Notes on a minibinder against a MerR family transcriptional regulator

The target is a MerR family DNA-binding transcriptional regulator from an unclassified Paenibacillus; the sequence shown may be one domain of it.

Target sequence: MDYRPKNLGEKYGLSASTLRNYEAKGLMPPADRSSNGYRMFTERHEAYLACIQAMAPAFGMDVTSEVMHCLGRNELDDAMWIVRD

Starting binder sequence: SKMSKEELEEKKRRLYEIAERLIKNGREMTPEEIKELVDEAMELAREILKELSDEPSPEALIIFAIFALIQKIGRRYLAMQKAEEKKKKKKQ

Backbone model:
Amino acid sequence: MDYRPKNLGEKYGLSASTLRNYEAKGLMPPADRSSNGYRMFTERHEAYLACIQAMAPAFGMDVTSEVMHCLGRNELDDAMWIVRD
Amino acid sequence: SKMSKEELEEKKRRLYEIAERLIKNGREMTPEEIKELVDEAMELAREILKELSDEPSPEALIIFAIFALIQKIGRRYLAMQKAEEKKKKKKQ
């Protein structure tokens, strides 16, 4: 898959500003840079995004954000506890 | 270190099966069946995620998302069943 921000956004029906907002809030890692200096995502970034998009409709963005912060710190037990509540 | 590769794959397959069963058949399940599946999914996810890595890999994030959806879907069906019970009492 071509992981340019435009292509990833289109796959998930999200605007470039929404992806930037997720990065800024720490819900997913910052984009990598290509050899040309352009922003590039990876399979790992897509996995974070997919997790956000699966959770947000069900849990809302406040809970989803709390979970994603735990996952970003590899605090899996804390993340699971939040979901169970 | 890790449980056997075969054990890990069987646990993942079971987790995916639980999600599929709840999505397809959750309306027809009893509250006890739903609770059992939700609890089993919790244990499976905990075991799988413990084995995958110290930092979240793409696969670990997918497993977590599936676990989270199982929890929410199960909770939704239990709430729907309580609403159905209230409708039956109202008809009396």
């Amino acid at each position: 898959m071509d992981y340019r921000p435009k292509n990833l956004g289109e796959k998930y029906g999200l605007s470039a500003s929404t992806l930037r907002n997720y990065e800024a809030k720490g819900l997913m890692p910052p984009a990598d840079r290509s050899s040309n200096g352009y922003r590039m995502f990876t399979e790992r970034h897509e996995a974070y995004l997919a997790c956000i998009q699966a959770m947000a409709p069900a849990f809302g963005m406040d809970v989803t954000s709390e979970v994603m912060h735990c996952l970003g710190r590899n605090e899996l037990d804390d993340a699971m506890w939040i979901v169970r509540d | 270190s890790k449980m056997s590769k075969e054990e890990l794959e069987e646990k993942k397959r079971r987790l995916y099966e639980i999600a599929e069963r709840l999505i397809k058949n959750g309306r027809e399940m009893t509250p006890e069946e739903i609770k059992e599946l939700v609890d089993e999914a919790m244990e499976l996810a905990r075991e799988i995620l413990k084995e995958l890595s110290d930092e979240p890999s793409p696969e670990a994030l997918i497993i977590f998302a599936i676990f989270a959806l199982i929890q929410k879907i199960g909770r939704r069906y239990l709430a729907m069943q309580k609403a159905e019970e209230k409708k039956k009492k109202k008809k009396q």

Every structure and every binding outcome in these notes was computed, and none was measured in an experiment.

1. It seems that K72→I, when placed in the starting design (the first running best), was favorable to predicted binding, so it was carried forward. Binder residue 72 is in helix 3. The lysine packed on the target's A58 and F59, and its side chain hydrogen-bonded to the backbone of A58. Isoleucine gave up that bond but kept the packing, probably because an apolar side chain suits this greasy patch better than a charged one.

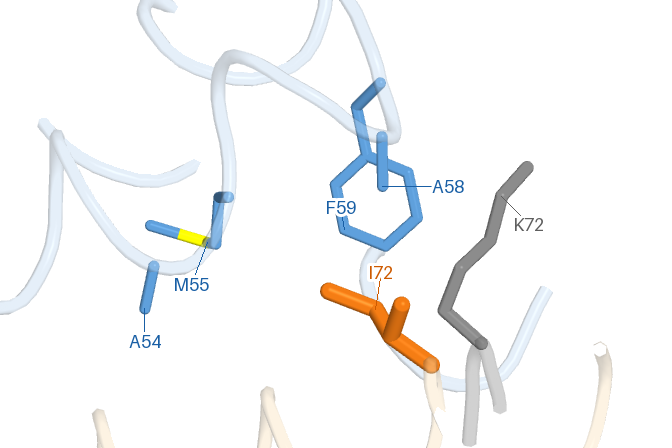
Close-up of K72→I with the target's A54, M55, A58 and F59; the old side chain is gray, the new one orange and the target's residues blue. These views use one predicted model apiece and draw its polar contacts as dashes; some don't hold up in repeat predictions, and the text doesn't count them.

2. For the binder in complex with the target, the combined L61→R, F67→K, Q71→W and R75→G variant was predicted to be a strongly affinity-reducing change, and it was dropped. All four positions are in helix 3. L61 had packed on the target's A47, Y48 and C51, F67 on M80 and V83, and Q71 on V83, while the side chain of R75 hydrogen-bonded to the backbone of V83 and R84. The model could not place the variant reliably, so its new contacts are unknown. Charge at 61 and 67, where the target is largely apolar, may have contributed.

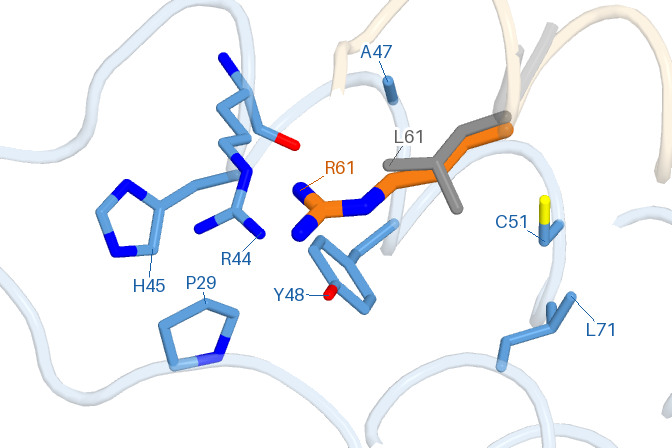
Close-up of L61→R, with the variant laid onto the earlier design's pose, and the target's P29, R44, H45, A47, Y48, C51 and L71.

3. Predicted interface score for V38→D, P58→Y and F67→Y together against the target: likely worse than that of the running best, which stayed in place. D38, in helix 2, came only loosely near the target's R84. In helix 3, Y58 kept its contact with E43 but exchanged R44 for A47. Y67 still packed on M80 and V83, and its side chain added a hydrogen bond to the backbone of M80. These contacts do not explain the decline, and the trial cannot say which mutation caused it.

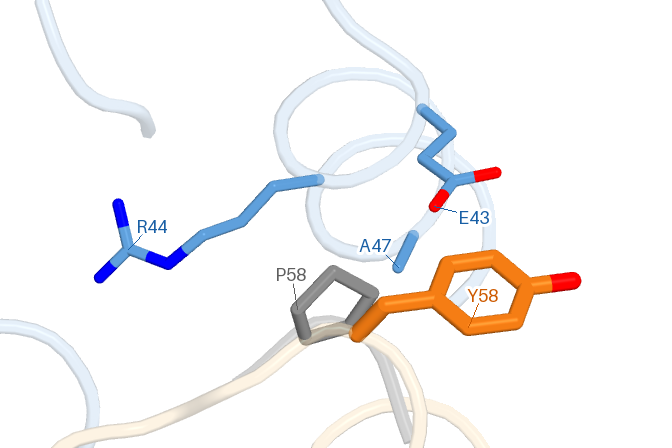
Close-up of P58→Y with the target's E43, R44 and A47.

4. According to the prediction, I72→V made the binder much worse at holding the target, and the mutation was not kept. V72, in helix 3, still packed on the target's A58 and F59. Elsewhere, the binder's D39 lost its salt bridge with R84, L61 lost C51 and F64 lost M55. Valine is slightly smaller than isoleucine and may fill the site less well, though so large a drop is more than the local contacts explain.

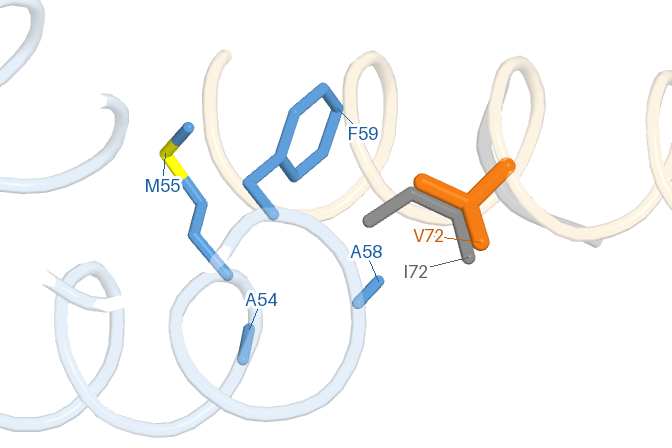
Close-up of I72→V with the target's A54, M55, A58 and F59.

5. It seems that M42→Y, P56→T, F67→V and A68→Y, when placed together in the running best, were strongly unfavorable to predicted binding; the running best stood. The whole binder shifted on the target. Y42, in helix 2, left the target's M80 for V83 and R84. T56, in the loop, kept its backbone hydrogen bond to R44 but lost its packing on N74. In helix 3, V67 had no lasting contact, and Y68 moved from M55 to V67 and C70. The smaller, non-aromatic V67 may have been part of the problem, but the four effects cannot be separated.

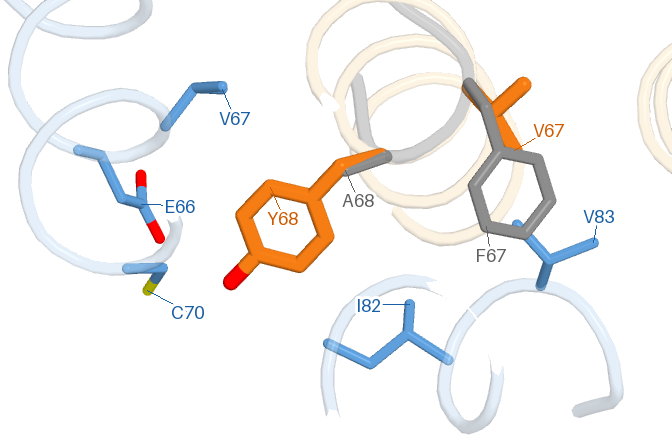
Close-up of A68→Y and F67→V, with the old binder laid onto the new pose, and the target's E66, V67, C70, I82 and V83.

6. For the binder in complex with the target, the R46→T, R75→Y and R76→L variant was predicted to be a strongly affinity-reducing change, and it was set aside. R46, in helix 2, had packed on the target's M80. In helix 3, the side chain of R75 had hydrogen-bonded to the backbone of V83 and R84, while R76 had no steady contact. No reliable pose came back for the variant. Losing the long, charged side chain at 75 may have hurt, but this trial does not isolate it.

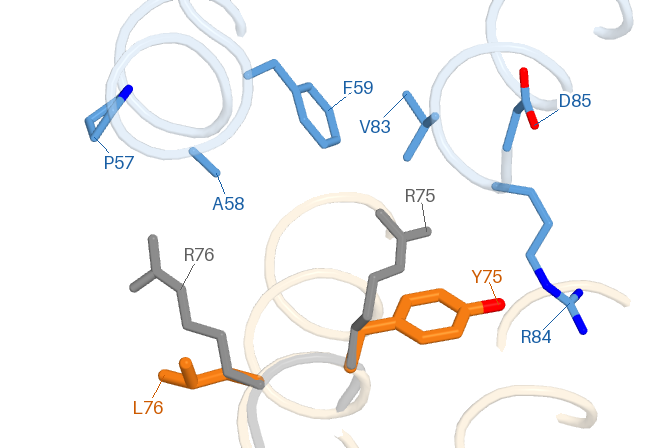
Close-up of R75→Y and R76→L, with the variant laid onto the earlier design's pose, and the target's P57, A58, F59, V83, R84 and D85.

7. Predicted interface score for A65→M, Q71→L and R75→H against the target: likely far worse than that of the running best, which was retained. All three positions are in helix 3. A65 had packed on the target's C51, Q71 on V83, and R75 had bonded through its side chain to the backbone of V83 and R84. The variant's placement was again too uncertain to read. Histidine is shorter than arginine, so it may not have replaced R75's reach.

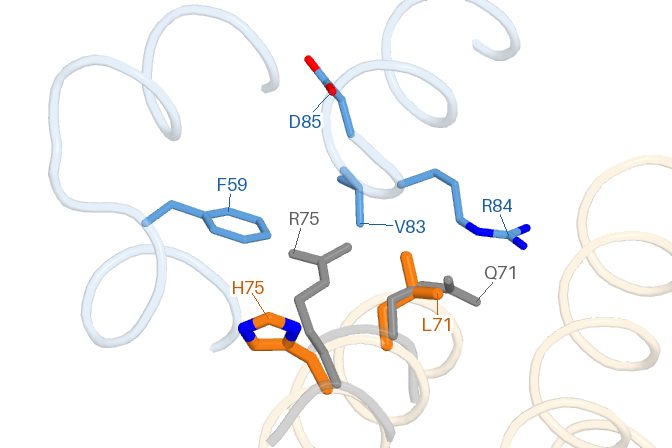
Close-up of R75→H and Q71→L, with the variant laid onto the earlier design's pose, and the target's F59, V83, R84 and D85.

8. According to the prediction, R46→K, E55→K, L69→F and I72→T together made the binder much worse at holding the target, and none was carried forward. K46, in helix 2, still packed on the target's M80, and K55, in the loop, sat only loosely near R44 and N74. In helix 3, F69 lost its predecessor's packing on A54, and T72 kept A58 but lost F59. Threonine is more polar than isoleucine, which may suit this apolar spot less.

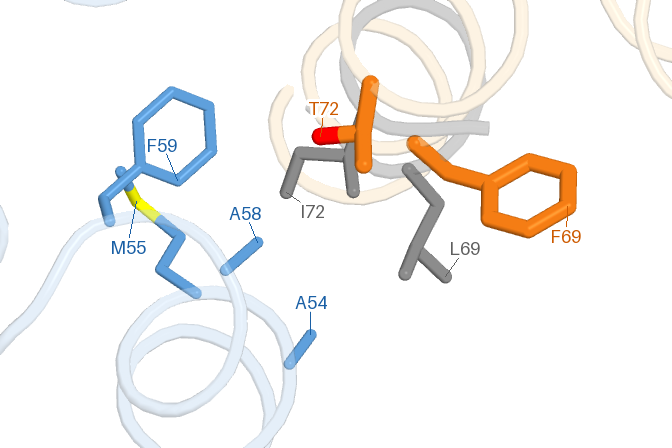
Close-up of I72→T and L69→F with the target's A54, M55, A58 and F59.

9. It seems that P56→L, I62→L and R75→Q, when placed together in the running best, were strongly unfavorable to predicted binding, so the running best was unchanged. The binder moved on the target. L56, in the loop, lost the backbone hydrogen bond to R44 and the packing on N74, leaving weak contact with R44 and L76. In helix 3, L62 gave up A47 for glancing contact with C51 and A54, and Q75 held nothing steadily. Glutamine is shorter than arginine and uncharged, which may have cost the grip at 75.

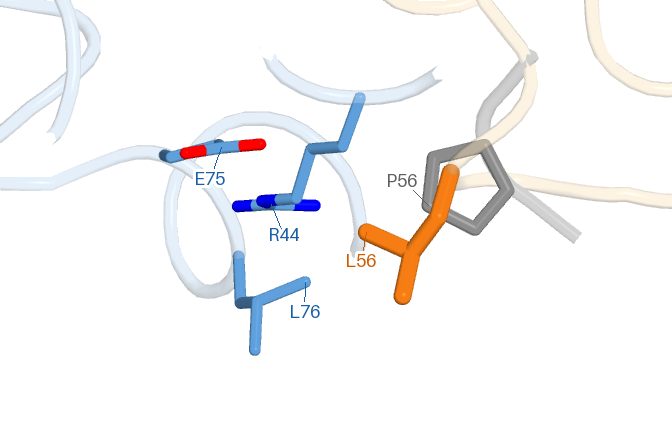
Close-up of P56→L, with the old binder laid onto the new pose, and the target's R44, E75 and L76.

10. For the binder in complex with the target, the M42→F, P58→V, F67→Y and R75→K variant was predicted to be an affinity-enhancing change, and it became the running best. F42, in helix 2, kept the target's M80 and added W81 and R84, perhaps helped by its broad aromatic ring. In helix 3, V58 still packed on E43 and R44. Y67 kept M80 and V83 and gained a side-chain hydrogen bond to the backbone of M80. K75 kept its side-chain bonds to the backbone of V83 and R84 and added D85. The gain belongs to the set, not to any one mutation.

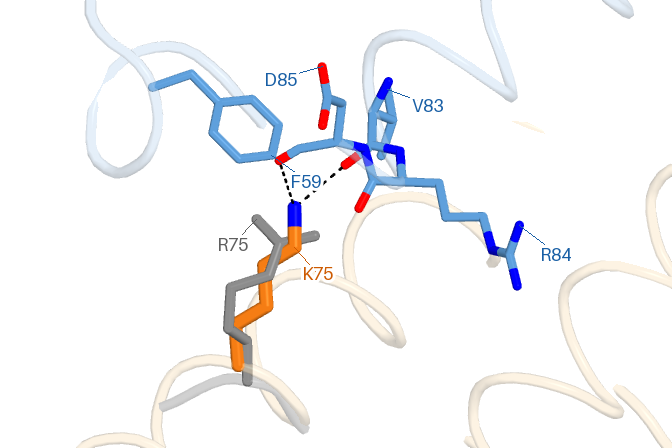
Close-up of R75→K with the target's F59, V83, R84 and D85.

11. Predicted interface score for D39→E, V58→E and F64→I against the target: likely far worse than that of the running best, which was kept. D39, in helix 2, had formed a salt bridge with the target's R84. In helix 3, V58 had packed on E43 and R44, and F64 on M55, V67, L71, A79, M80 and V83. The new pose was not trustworthy. Isoleucine is smaller than phenylalanine and lacks its ring, so it may fill the apolar site around 64 poorly.

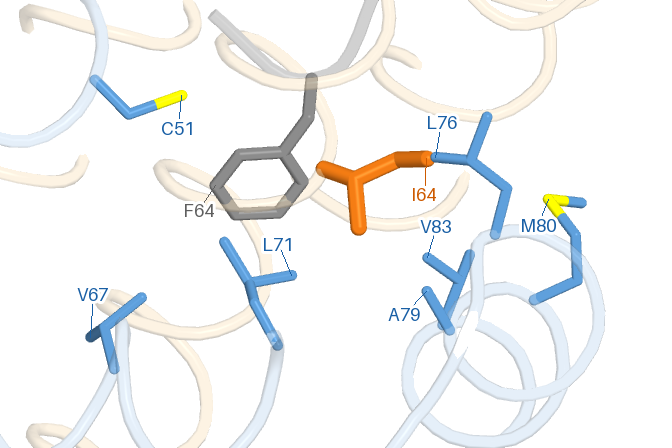
Close-up of F64→I with the target's C51, V67, L71, L76, A79, M80 and V83.

12. According to the prediction, F42→M, E55→I, V58→Q and F64→L together made the binder much worse at holding the target, and they were rejected. F42, in helix 2, had packed on the target's M80, W81 and R84. E55, in the loop, had a salt bridge with R44, which an uncharged isoleucine cannot form; that loss may have contributed. V58 and F64, in helix 3, had the contacts described for the previous candidate. The model gave no dependable view of their replacements.

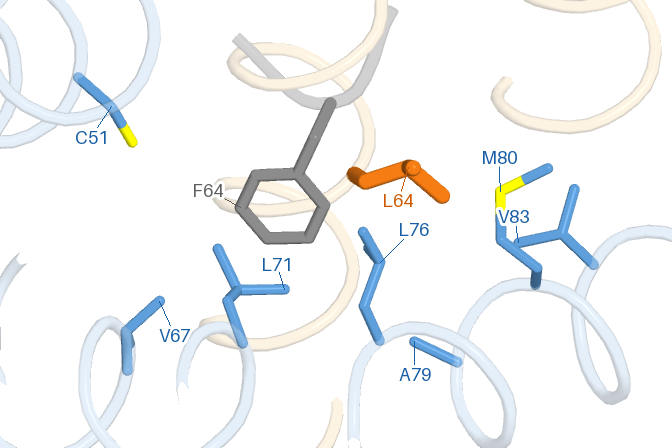
Close-up of F64→L with the target's C51, V67, L71, L76, A79, M80 and V83.

13. It seems that A68→F, when placed in the running best, was strongly unfavorable to predicted binding, and it was not adopted. A68, in helix 3, packed on the target's M55; F68 touched M55, A54, F59 and V83. Meanwhile the binder's L69 lost A54 and I72 lost A58. The bulky ring probably crowded its neighbors, so more contact at one position did not mean a better interface.

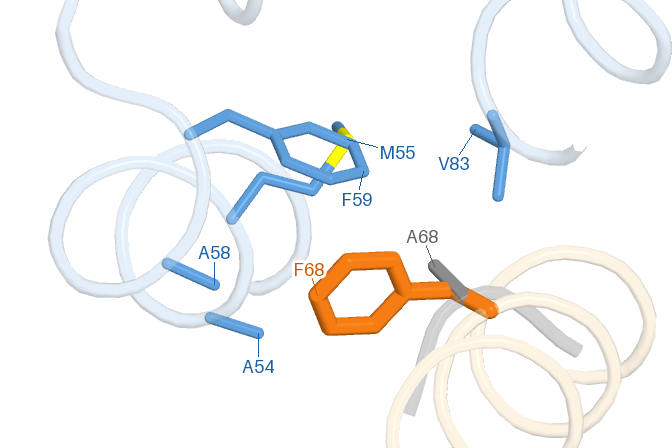
Close-up of A68→F with the target's A54, M55, A58, F59 and V83.

14. For the binder in complex with the target, the A45→M, L61→M and L69→W variant was predicted to be a strongly affinity-reducing change, and the running best remained. M45, in helix 2, still packed on the target's M80. In helix 3, M61 kept A47, Y48 and C51 and added L71, while W69 kept A54. The one listed loss was F64's contact with M55. That seems too little to account for the result.

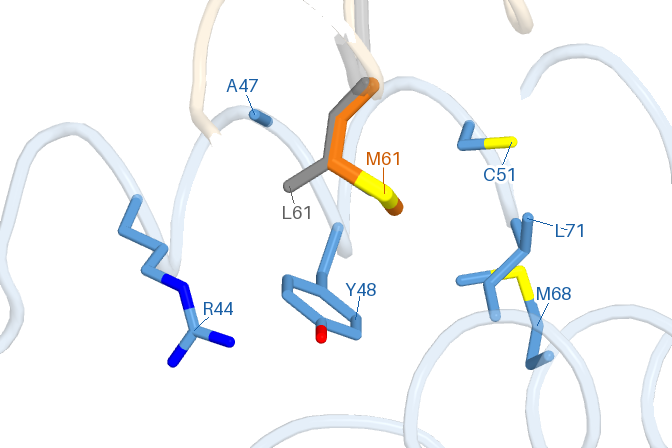
Close-up of L61→M with the target's R44, A47, Y48, C51, M68 and L71.

15. Predicted interface score for Q71→M against the target: likely about equal to that of the running best, so the glutamine stayed. Position 71 is in helix 3. Q71 packed on the target's V83 and R84, and M71 kept only V83. Methionine's apolar side chain may have made up for the lost contact.

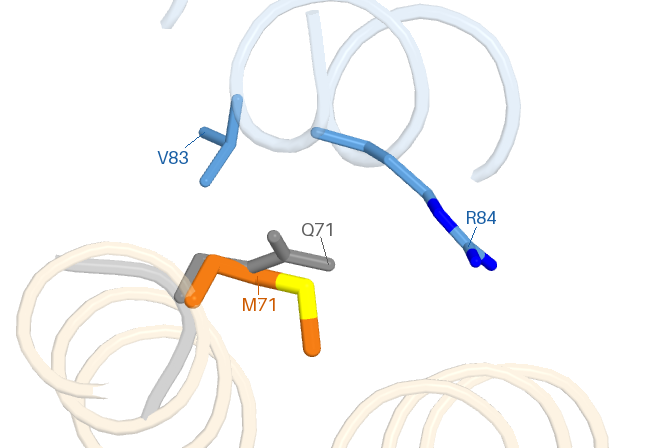
Close-up of Q71→M with the target's V83 and R84.

16. According to the prediction, F42→I, D54→N and A68→V together made the binder much worse at holding the target, and they were discarded. I42, in helix 2, kept the target's R84 but lost M80 and W81, perhaps because it is smaller than phenylalanine. N54, in the loop, lost its predecessor's backbone hydrogen bond to N74. V68, in helix 3, kept M55 and added A54 and V83. The binder's D39 also lost its salt bridge with R84. No single cause can be assigned.

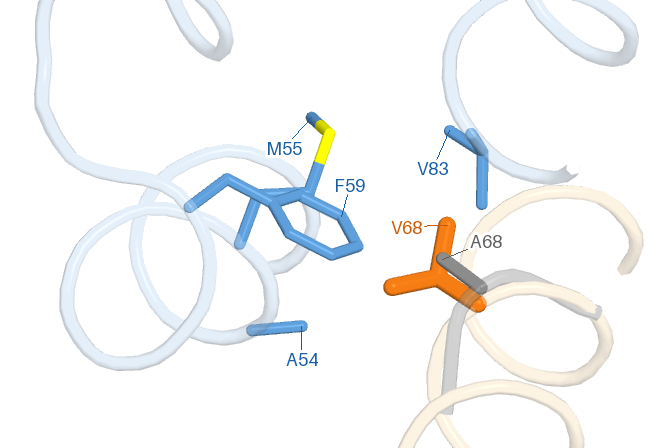
Close-up of A68→V with the target's A54, M55, F59 and V83.

17. It seems that D54→N, P56→L and A65→M, when placed together in the running best, were favorable to predicted binding, and the set was carried forward. In the loop, N54 kept the backbone hydrogen bond to the target's N74. L56 kept its own backbone bond to R44 and exchanged packing on N74 for Y48 and L71. M65, in helix 3, kept C51 and added A50 and A54. The larger apolar side chains at 56 and 65 may have helped, but the trial does not separate the three.

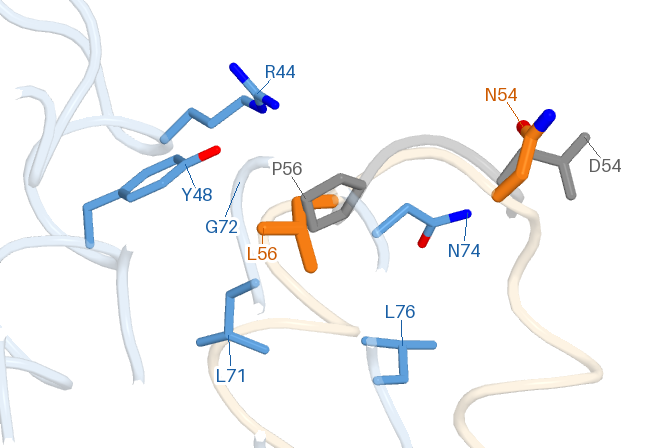
Close-up of P56→L and D54→N with the target's R44, Y48, L71, G72, N74 and L76.

18. For the binder in complex with the target, the A68→F variant, now tested in the new running best, was predicted to be an affinity-reducing change, and A68 stayed. F68, in helix 3, packed on the target's A54, M55, A58, F59 and V83. In exchange, the binder's F64 lost M55, L69 lost A54 and I72 lost A58. As before, the added bulk probably disturbed neighboring contacts.

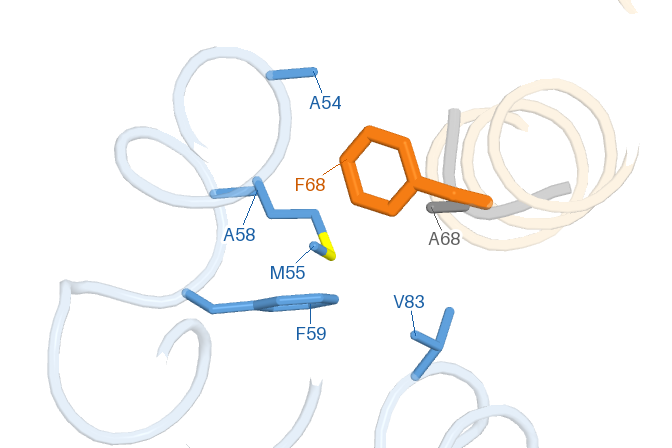
Close-up of A68→F with the target's A54, M55, A58, F59 and V83.

The overall best was therefore the candidate from trial 17, predicted to be far better than the starting design. It carries M42→F, D54→N, P56→L, P58→V, A65→M, F67→Y, K72→I and R75→K.

Best binder sequence: SKMSKEELEEKKRRLYEIAERLIKNGREMTPEEIKELVDEAFELAREILKELSNELSVEALIIFMIYALIQIIGKRYLAMQKAEEKKKKKKQ

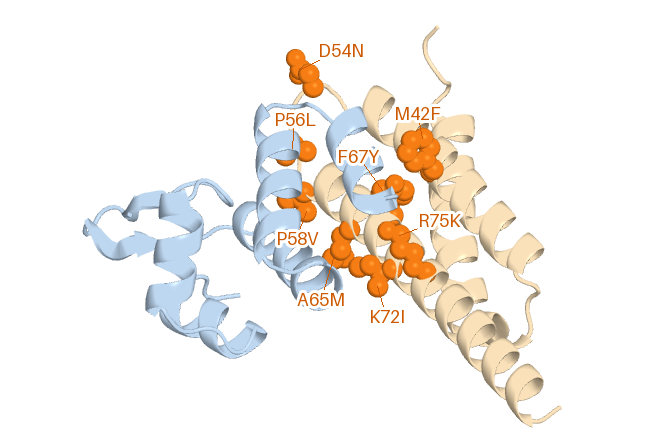
The whole final complex, with the target in pale blue, the binder in pale orange and the side chains that differ from the start as orange spheres.

What this target wants from a binder, as far as the predictions show, is an apolar helix 3 with polar anchors around it. The clearest evidence comes from mutations tested alone. Position 72 favored isoleucine over both lysine and valine, against the target's A58 and F59. Position 68 favored small alanine over phenylalanine, twice. Position 71 accepted glutamine or methionine about equally.

The rest comes from grouped mutations and is less certain. The predictions favor keeping leucine at 61 and phenylalanine at 64, an aromatic residue at 67, and phenylalanine at 42 against M80, W81 and R84. Valine at 58 sat in a winning set, as did leucine at 56 and methionine at 65, though the last two also appeared in losing sets. At 75, the retained residues were arginine and then lysine, whose long, positively charged side chains bond to the target's backbone near V83 and R84. D39 and E55 offer negative charge to the target's R84 and R44, and position 54 contributes a backbone bond to N74.

The predictions advise against bulk at 68, charge at 61 or 67, and trimming the side chains at 64 or 72. They also warn against judging a mutation by how much it touches: a residue can gain contacts while its neighbors lose theirs.